The target is the chi subunit of DNA polymerase III from Gammaproteobacteria: MSSNTDSRPEGRHWFYLLPQDTESARLLYAARLTDKAWRQGDRICLVCNPGEQVEALDTMLWQFSPESFLPHRQLASSNEPCPERIGLFAGNPAPEDWDTVIVLGETLPADADRFQRLALIANSNPQTLNQARAHFRQLRELGIEARVHDARRGAQRG

The starting design is an 84-residue minibinder: MFEELVKGLPENVKSDEDLNFFVFIFKKNAHKFIRKRGLGEESNRFIKEARKEMKKKSEGLEGDEFKKLVDEFKKEIKDWVDSL

Predicted complex (target, then binder):
Amino acid sequence: MSSNTDSRPEGRHWFYLLPQDTESARLLYAARLTDKAWRQGDRICLVCNPGEQVEALDTMLWQFSPESFLPHRQLASSNEPCPERIGLFAGNPAPEDWDTVIVLGETLPADADRFQRLALIANSNPQTLNQARAHFRQLRELGIEARVHDARRGAQRG
Amino acid sequence: MFEELVKGLPENVKSDEDLNFFVFIFKKNAHKFIRKRGLGEESNRFIKEARKEMKKKSEGLEGDEFKKLVDEFKKEIKDWVDSL
């Protein structure tokens, strides 16, 4: 029983479904996940679209909580050192460099089956939801079953 | 240099909201300062602790009471910079 799946602990990979339909709500949730992982000593990569999304995420990480200090940088390449341990990247992060990878952009990173922990974040925006569903299917084709956290059930009445 | 850390900080902090904006700008200045000089996690911990203490001291302050708080914070940061 030392096969290819024996090191996959339950709850390593997550698919979050948020009730809001705004991009700012998605980025806020990503910042909160980053803060939690940072407090645990993780190296975190947020995989995002270049331009507007990466800049909004950069600002959100500084702004989302007055009590936090999450040093981070925008990475130009997968080989760029990240001494801050929080990197924003529009490409394919190297799986061995990161403990947690949060997928916010339109592209699931290459070698997705090699990451230690993935978080996919979707909300009620149709394009974002369809994008995240496609990523969820891509992970399943690689043998990965992400756990679903459906925050909409608690908030869908409002 | 200390001036890099205080660049663009609001001069009139009179409320929790003003202080939050002050902290937002300060965090970005501190990150740039630390990165430019290759300073490590010890400096990040100092900034985190100094900010936590300022937040604690801000509880219950109103109006002009924030001035002393901000002046004390700036002095602590200057002392740290002088020690580098």

The site centres on the target's Ser65–His72 loop, flanked by helical residues, including Arg39 and Trp62, and by the Pro83–Arg85 loop. The binder faces it with its second and third helices. However plausible, all structures and binding effects here are computed predictions, not measurements. Each variant is compared with the parent sequence, the best design up to that point.

Binder residues Lys28 and Asn44 rest on the target's Trp62 and Phe69, respectively. Does leucine in place of both tend to improve or spoil binding? It is predicted to spoil it badly. No reliable binding arrangement emerges, so contacts cannot show which mutation is responsible.

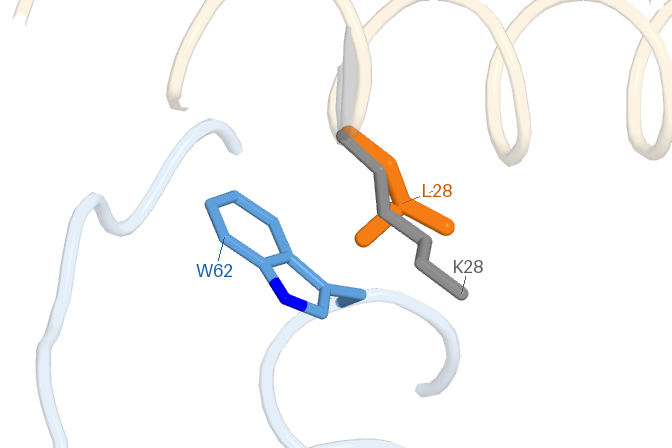
Leucine in place of Lys28, overlaid on the parent's pose near target Trp62, with the old side chain gray, the new orange and the target blue. These views use one predicted model apiece and draw its polar contacts as dashes; the text goes by what most predictions agree on, which may be fewer bonds.

The binder's His31 sits against target Trp62, Pro71 and Glu84, hydrogen-bonding to Glu84 and the His72 backbone. How does tyrosine in its place change affinity? It is expected to lower it. The binder cannot be placed with confidence, perhaps because the longer side chain cannot reproduce histidine's hydrogen bonds.

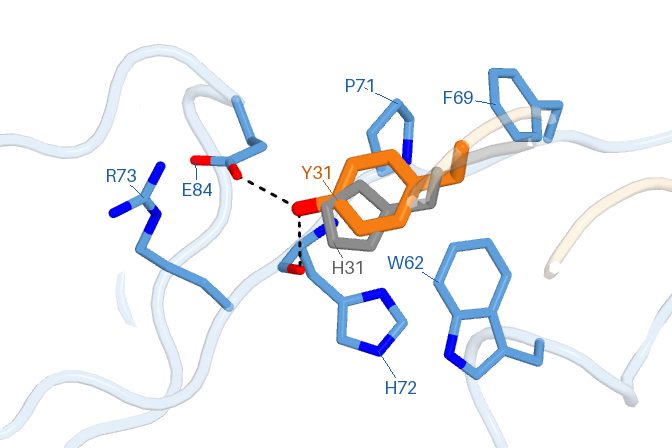
Tyrosine in place of His31, near target Trp62, His72 and Glu84.

The binder's Arg35 lies near the similarly charged target Arg73, while its Lys48 has no steady partner. Do tyrosine in place of Arg35 and glutamate in place of Lys48 make a weaker binder? No, a far stronger one is predicted, and both mutations enter the parent sequence. Tyr35 lies against target Pro71, Pro83 and Glu84, and Glu48 forms a salt bridge with target Arg39. Added packing and better-matched charges probably help, though their shares cannot be separated.

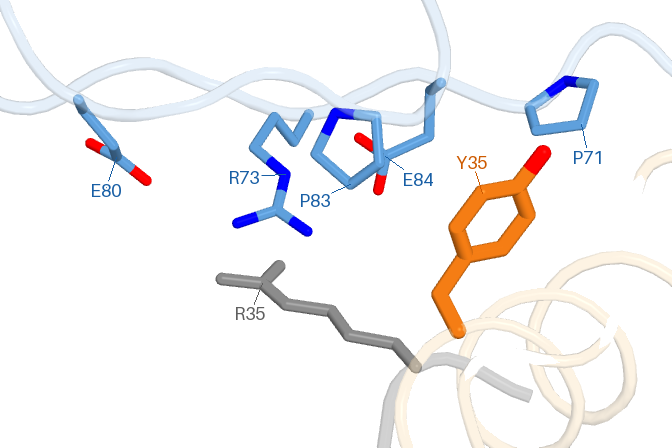
Tyrosine in place of Arg35, near target Pro71, Arg73, Pro83 and Glu84.

On the binder's third helix, Asn44 touches target Phe69 and Arg51 hydrogen-bonds to the backbone of target Pro66. Do methionine in place of Asn44 and tyrosine in place of Arg51 improve or spoil binding? They are expected to spoil it. Met44 reaches target Trp38, Phe69 and Pro71, and Tyr51 lines the central loop. However, binder Ala30 and Ile34 lose target Phe69, suggesting that the added bulk displaces existing packing.

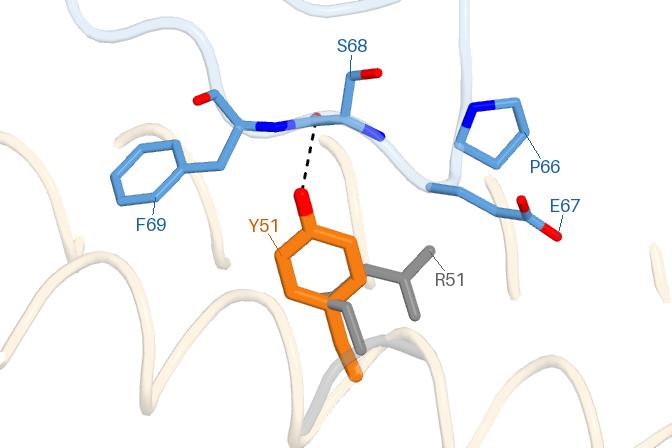
Tyrosine in place of Arg51, beside target Pro66 through Phe69.

Binder residues Glu41 and Glu48 form salt bridges with target Arg85 and Arg39. How does isoleucine in place of both change affinity? Predicted affinity drops sharply. Ile41 makes no lasting contact, and Ile48 touches target Phe69, apparently poor compensation for two lost charge pairs.

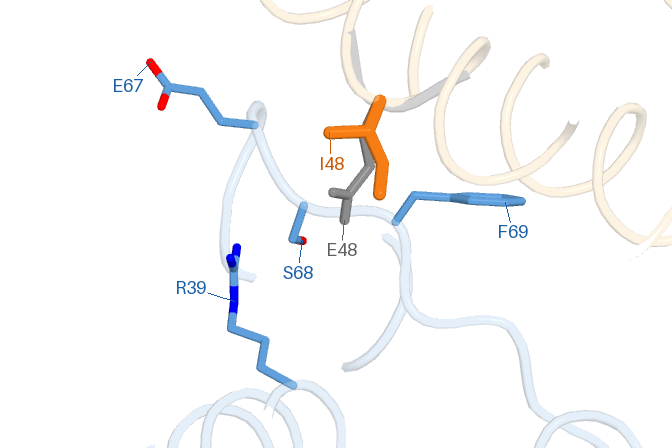
Isoleucine in place of Glu48, near target Arg39 and Phe69.

The binder's Arg51 still bonds to the target's Pro66 backbone. Does methionine in its place weaken binding? No, modelled binding is stronger, and Met51 joins the parent sequence. It settles on target Phe69, while binder Glu48 and Lys52 gain contacts with target Ser68 and Glu67. A flexible nonpolar chain seems to suit the aromatic ring.

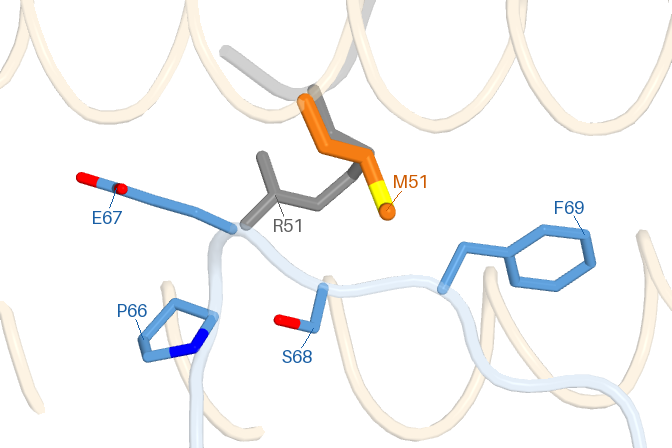
Methionine in place of Arg51, beside target Pro66 through Phe69.

Binder Asn44 and Glu48 both touch target Phe69, and Glu48 also bonds to its backbone and meets target Ser68. Do phenylalanine in place of Asn44 and tyrosine in place of Glu48 help or harm binding? They are predicted to harm it greatly. Both rings reach Phe69, but the backbone bond disappears and binder Ile34, Tyr35 and Lys52 lose contacts. Crowding and the loss of negative charge are plausible causes.

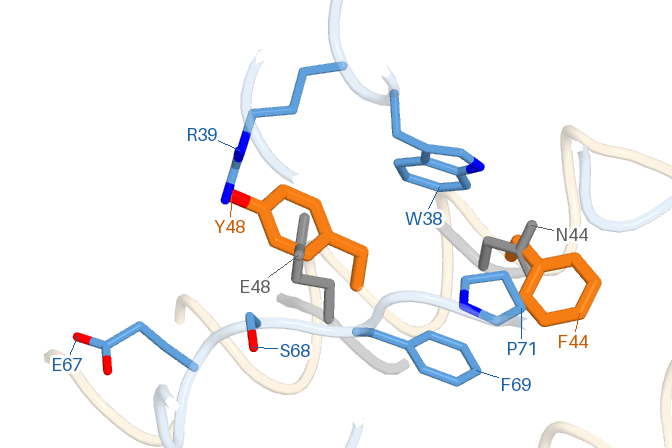
Phenylalanine in place of Asn44 and tyrosine in place of Glu48, near target Arg39, Phe69 and Pro71.

The binder's Lys27 hydrogen-bonds to the backbone of target Trp62, Ser65 and Ser68, while His31 bonds to target His72 and Glu84. What happens to affinity with tryptophan in place of Lys27 and phenylalanine in place of His31? It is expected to fall steeply. No dependable complex is modelled, presumably because these rings cannot supply the same polar interactions.

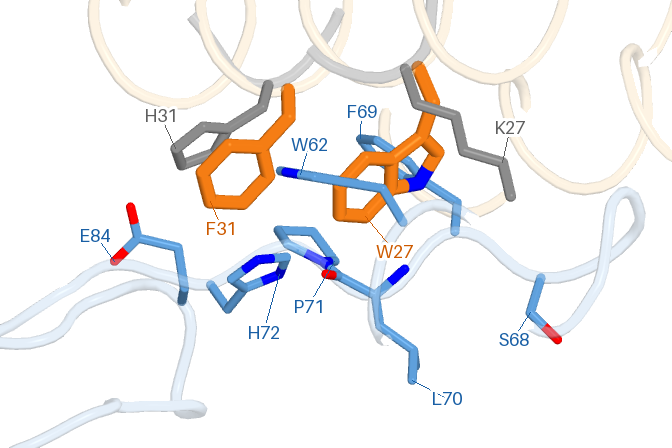
Tryptophan in place of Lys27 and phenylalanine in place of His31, overlaid on the parent's pose near target Trp62, Phe69 and His72.

Besides bonding to backbone, the binder's Lys27 lies along target Trp62 and Phe69. Does methionine in its place make a weaker binder? Yes, a much weaker one is predicted, and its position is uncertain. Methionine roughly keeps lysine's shape, so the missing amino group is the likely cause.

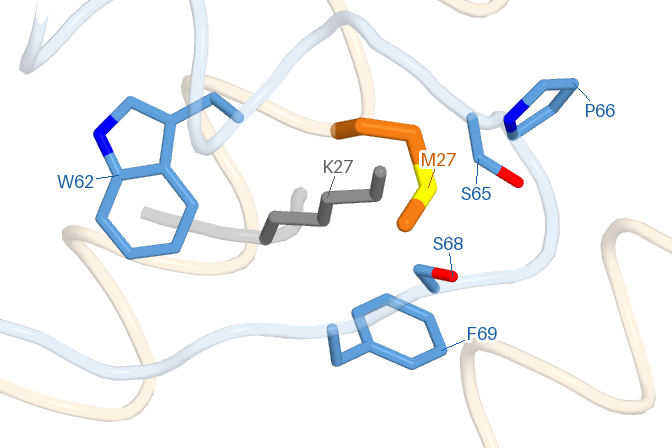
Methionine in place of Lys27, near target Trp62, Ser65 and Ser68.

The binder's His31 bonds to target His72 and Glu84, and Met51 rests on target Phe69. Do asparagine in place of His31 and isoleucine in place of Met51 improve or spoil binding? They are predicted to spoil it badly. No trustworthy arrangement emerges to show why, though asparagine may be too short to replace histidine.

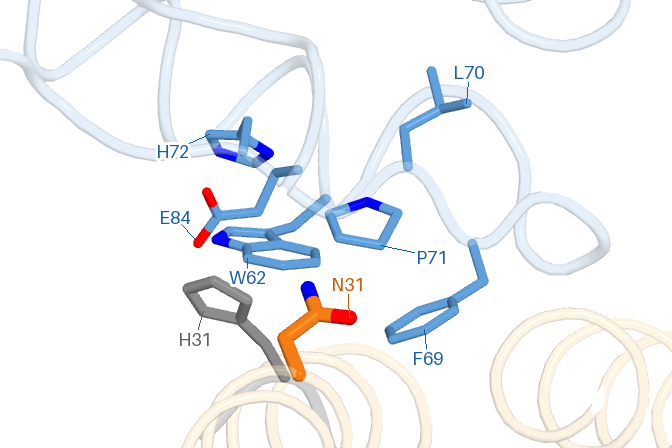
Asparagine in place of His31, overlaid on the parent's pose near target Trp62, His72 and Glu84.

The binder's Phe24 covers target Thr59, Trp62 and Gln63, and Glu41 pairs with target Arg85. How does arginine in place of both change affinity? It is computed to lower it severely. Arg24 retains only Gln63, with a hydrogen bond, and Arg41 finds no steady partner. Lost aromatic packing and the broken salt bridge may both contribute.

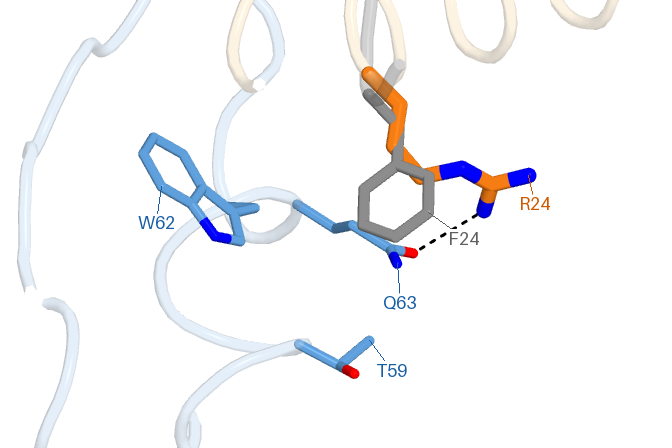
Arginine in place of Phe24, near target Thr59, Trp62 and Gln63.

The binder's Val23 grazes target Pro66, and Lys55 lies against target Pro66 and Glu67. Do isoleucine in place of Val23 and valine in place of Lys55 weaken binding? No, they are predicted to strengthen it, and both enter the parent sequence. Ile23 now rests against Pro66, while Val55 keeps lysine's partners. Fuller nonpolar packing around the proline may explain the gain, though neither mutation is tested alone.

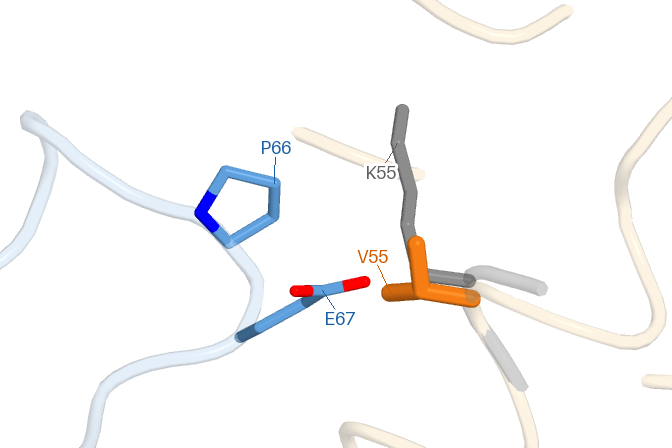
Valine in place of Lys55, near target Pro66 and Glu67.

Binder Lys27 bonds to the target's backbone, and Lys28 leans on target Trp62. Do leucine in place of Lys27 and alanine in place of Lys28 improve or spoil binding? Modelled binding suffers greatly. The binder shifts, with Leu27 meeting target Gln63 and Pro66 and Ala28 only skimming the surface. Losing the backbone bonds probably lets it slide.

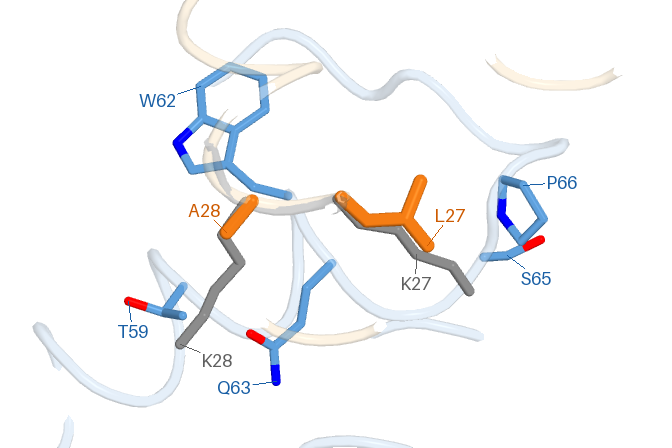
Leucine in place of Lys27 and alanine in place of Lys28, with the parent overlaid on the new pose near target Trp62, Gln63 and Pro66.

Binder Lys27 bonds to the central loop, and Glu41 pairs with target Arg85. How do leucine in place of Lys27 and lysine in place of Glu41 change affinity? Computed affinity is far lower. The complex cannot be modelled reliably, plausibly because both polar attachments are removed.

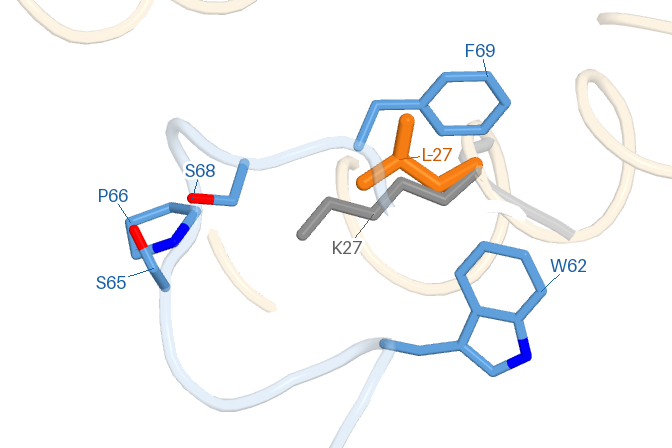
Leucine in place of Lys27, overlaid on the parent's pose near target Trp62, Ser65 and Ser68.

The binder's Lys27 touches the target's aromatic Trp62 and Phe69. Does phenylalanine in its place make a weaker binder? Yes, a far weaker one is expected, with no settled position. Even among aromatic neighbours, a ring apparently cannot replace lysine's hydrogen bonds.

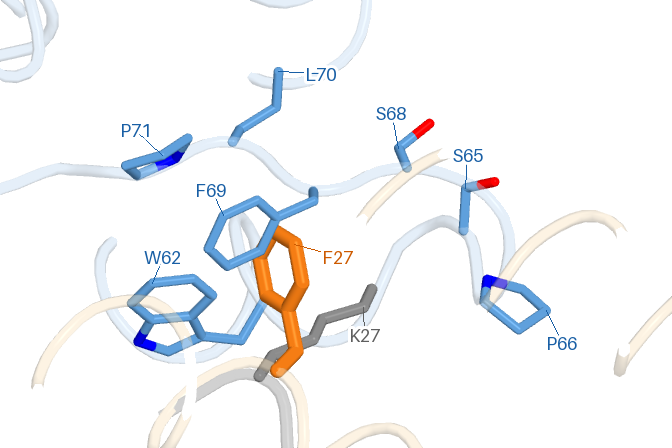
Phenylalanine in place of Lys27, overlaid on the parent's pose near target Trp62, Ser68 and Phe69.

Binder Tyr35 covers target Pro71, Pro83 and Glu84, while Glu48 engages target Arg39, Ser68 and Phe69. Do threonine in place of Tyr35 and aspartate in place of Glu48 improve or spoil binding? They are predicted to spoil it. Thr35 only brushes target Arg73 and Glu84, while Asp48 keeps the salt bridge and backbone bond but loses Ser68. Both shorter side chains give up packing, so either may contribute.

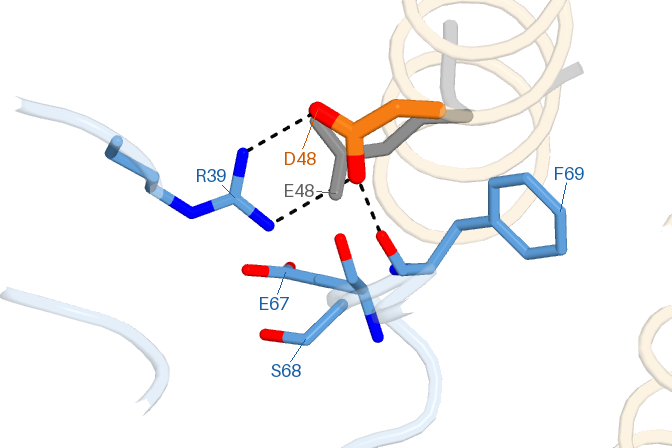
Aspartate in place of Glu48, near target Arg39, Ser68 and Phe69.

The best design carries Ile23, Tyr35, Glu48, Met51 and Val55, and is predicted to bind far better than the start: MFEELVKGLPENVKSDEDLNFFIFIFKKNAHKFIYKRGLGEESNRFIEEAMKEMVKKSEGLEGDEFKKLVDEFKKEIKDWVDSL

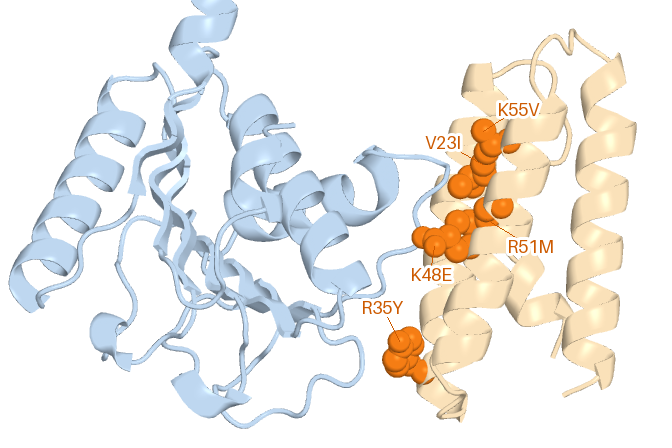
The whole final complex, target pale blue and binder pale orange, with side chains that differ from the start as orange spheres.

The predictions favor a binder anchored by Lys27, which hydrogen-bonds to the target's backbone, and His31, which bonds to target His72 and Glu84. Every variant replacing either fares worse. Around them, the predictions favor aromatic rings at binder positions 24 and 35, against target Trp62 and Pro71, and glutamates at 41 and 48, opposite target Arg85 and Arg39. Nonpolar side chains complete the interface, with Met51 on target Phe69 and Ile23 and Val55 around target Pro66.

Many of these preferences rest on paired mutations. With that caution, the predictions argue against removing the acidic side chains, shortening positions 35 and 48, or putting bulky nonpolar residues at 44, where they may crowd the packing around target Phe69.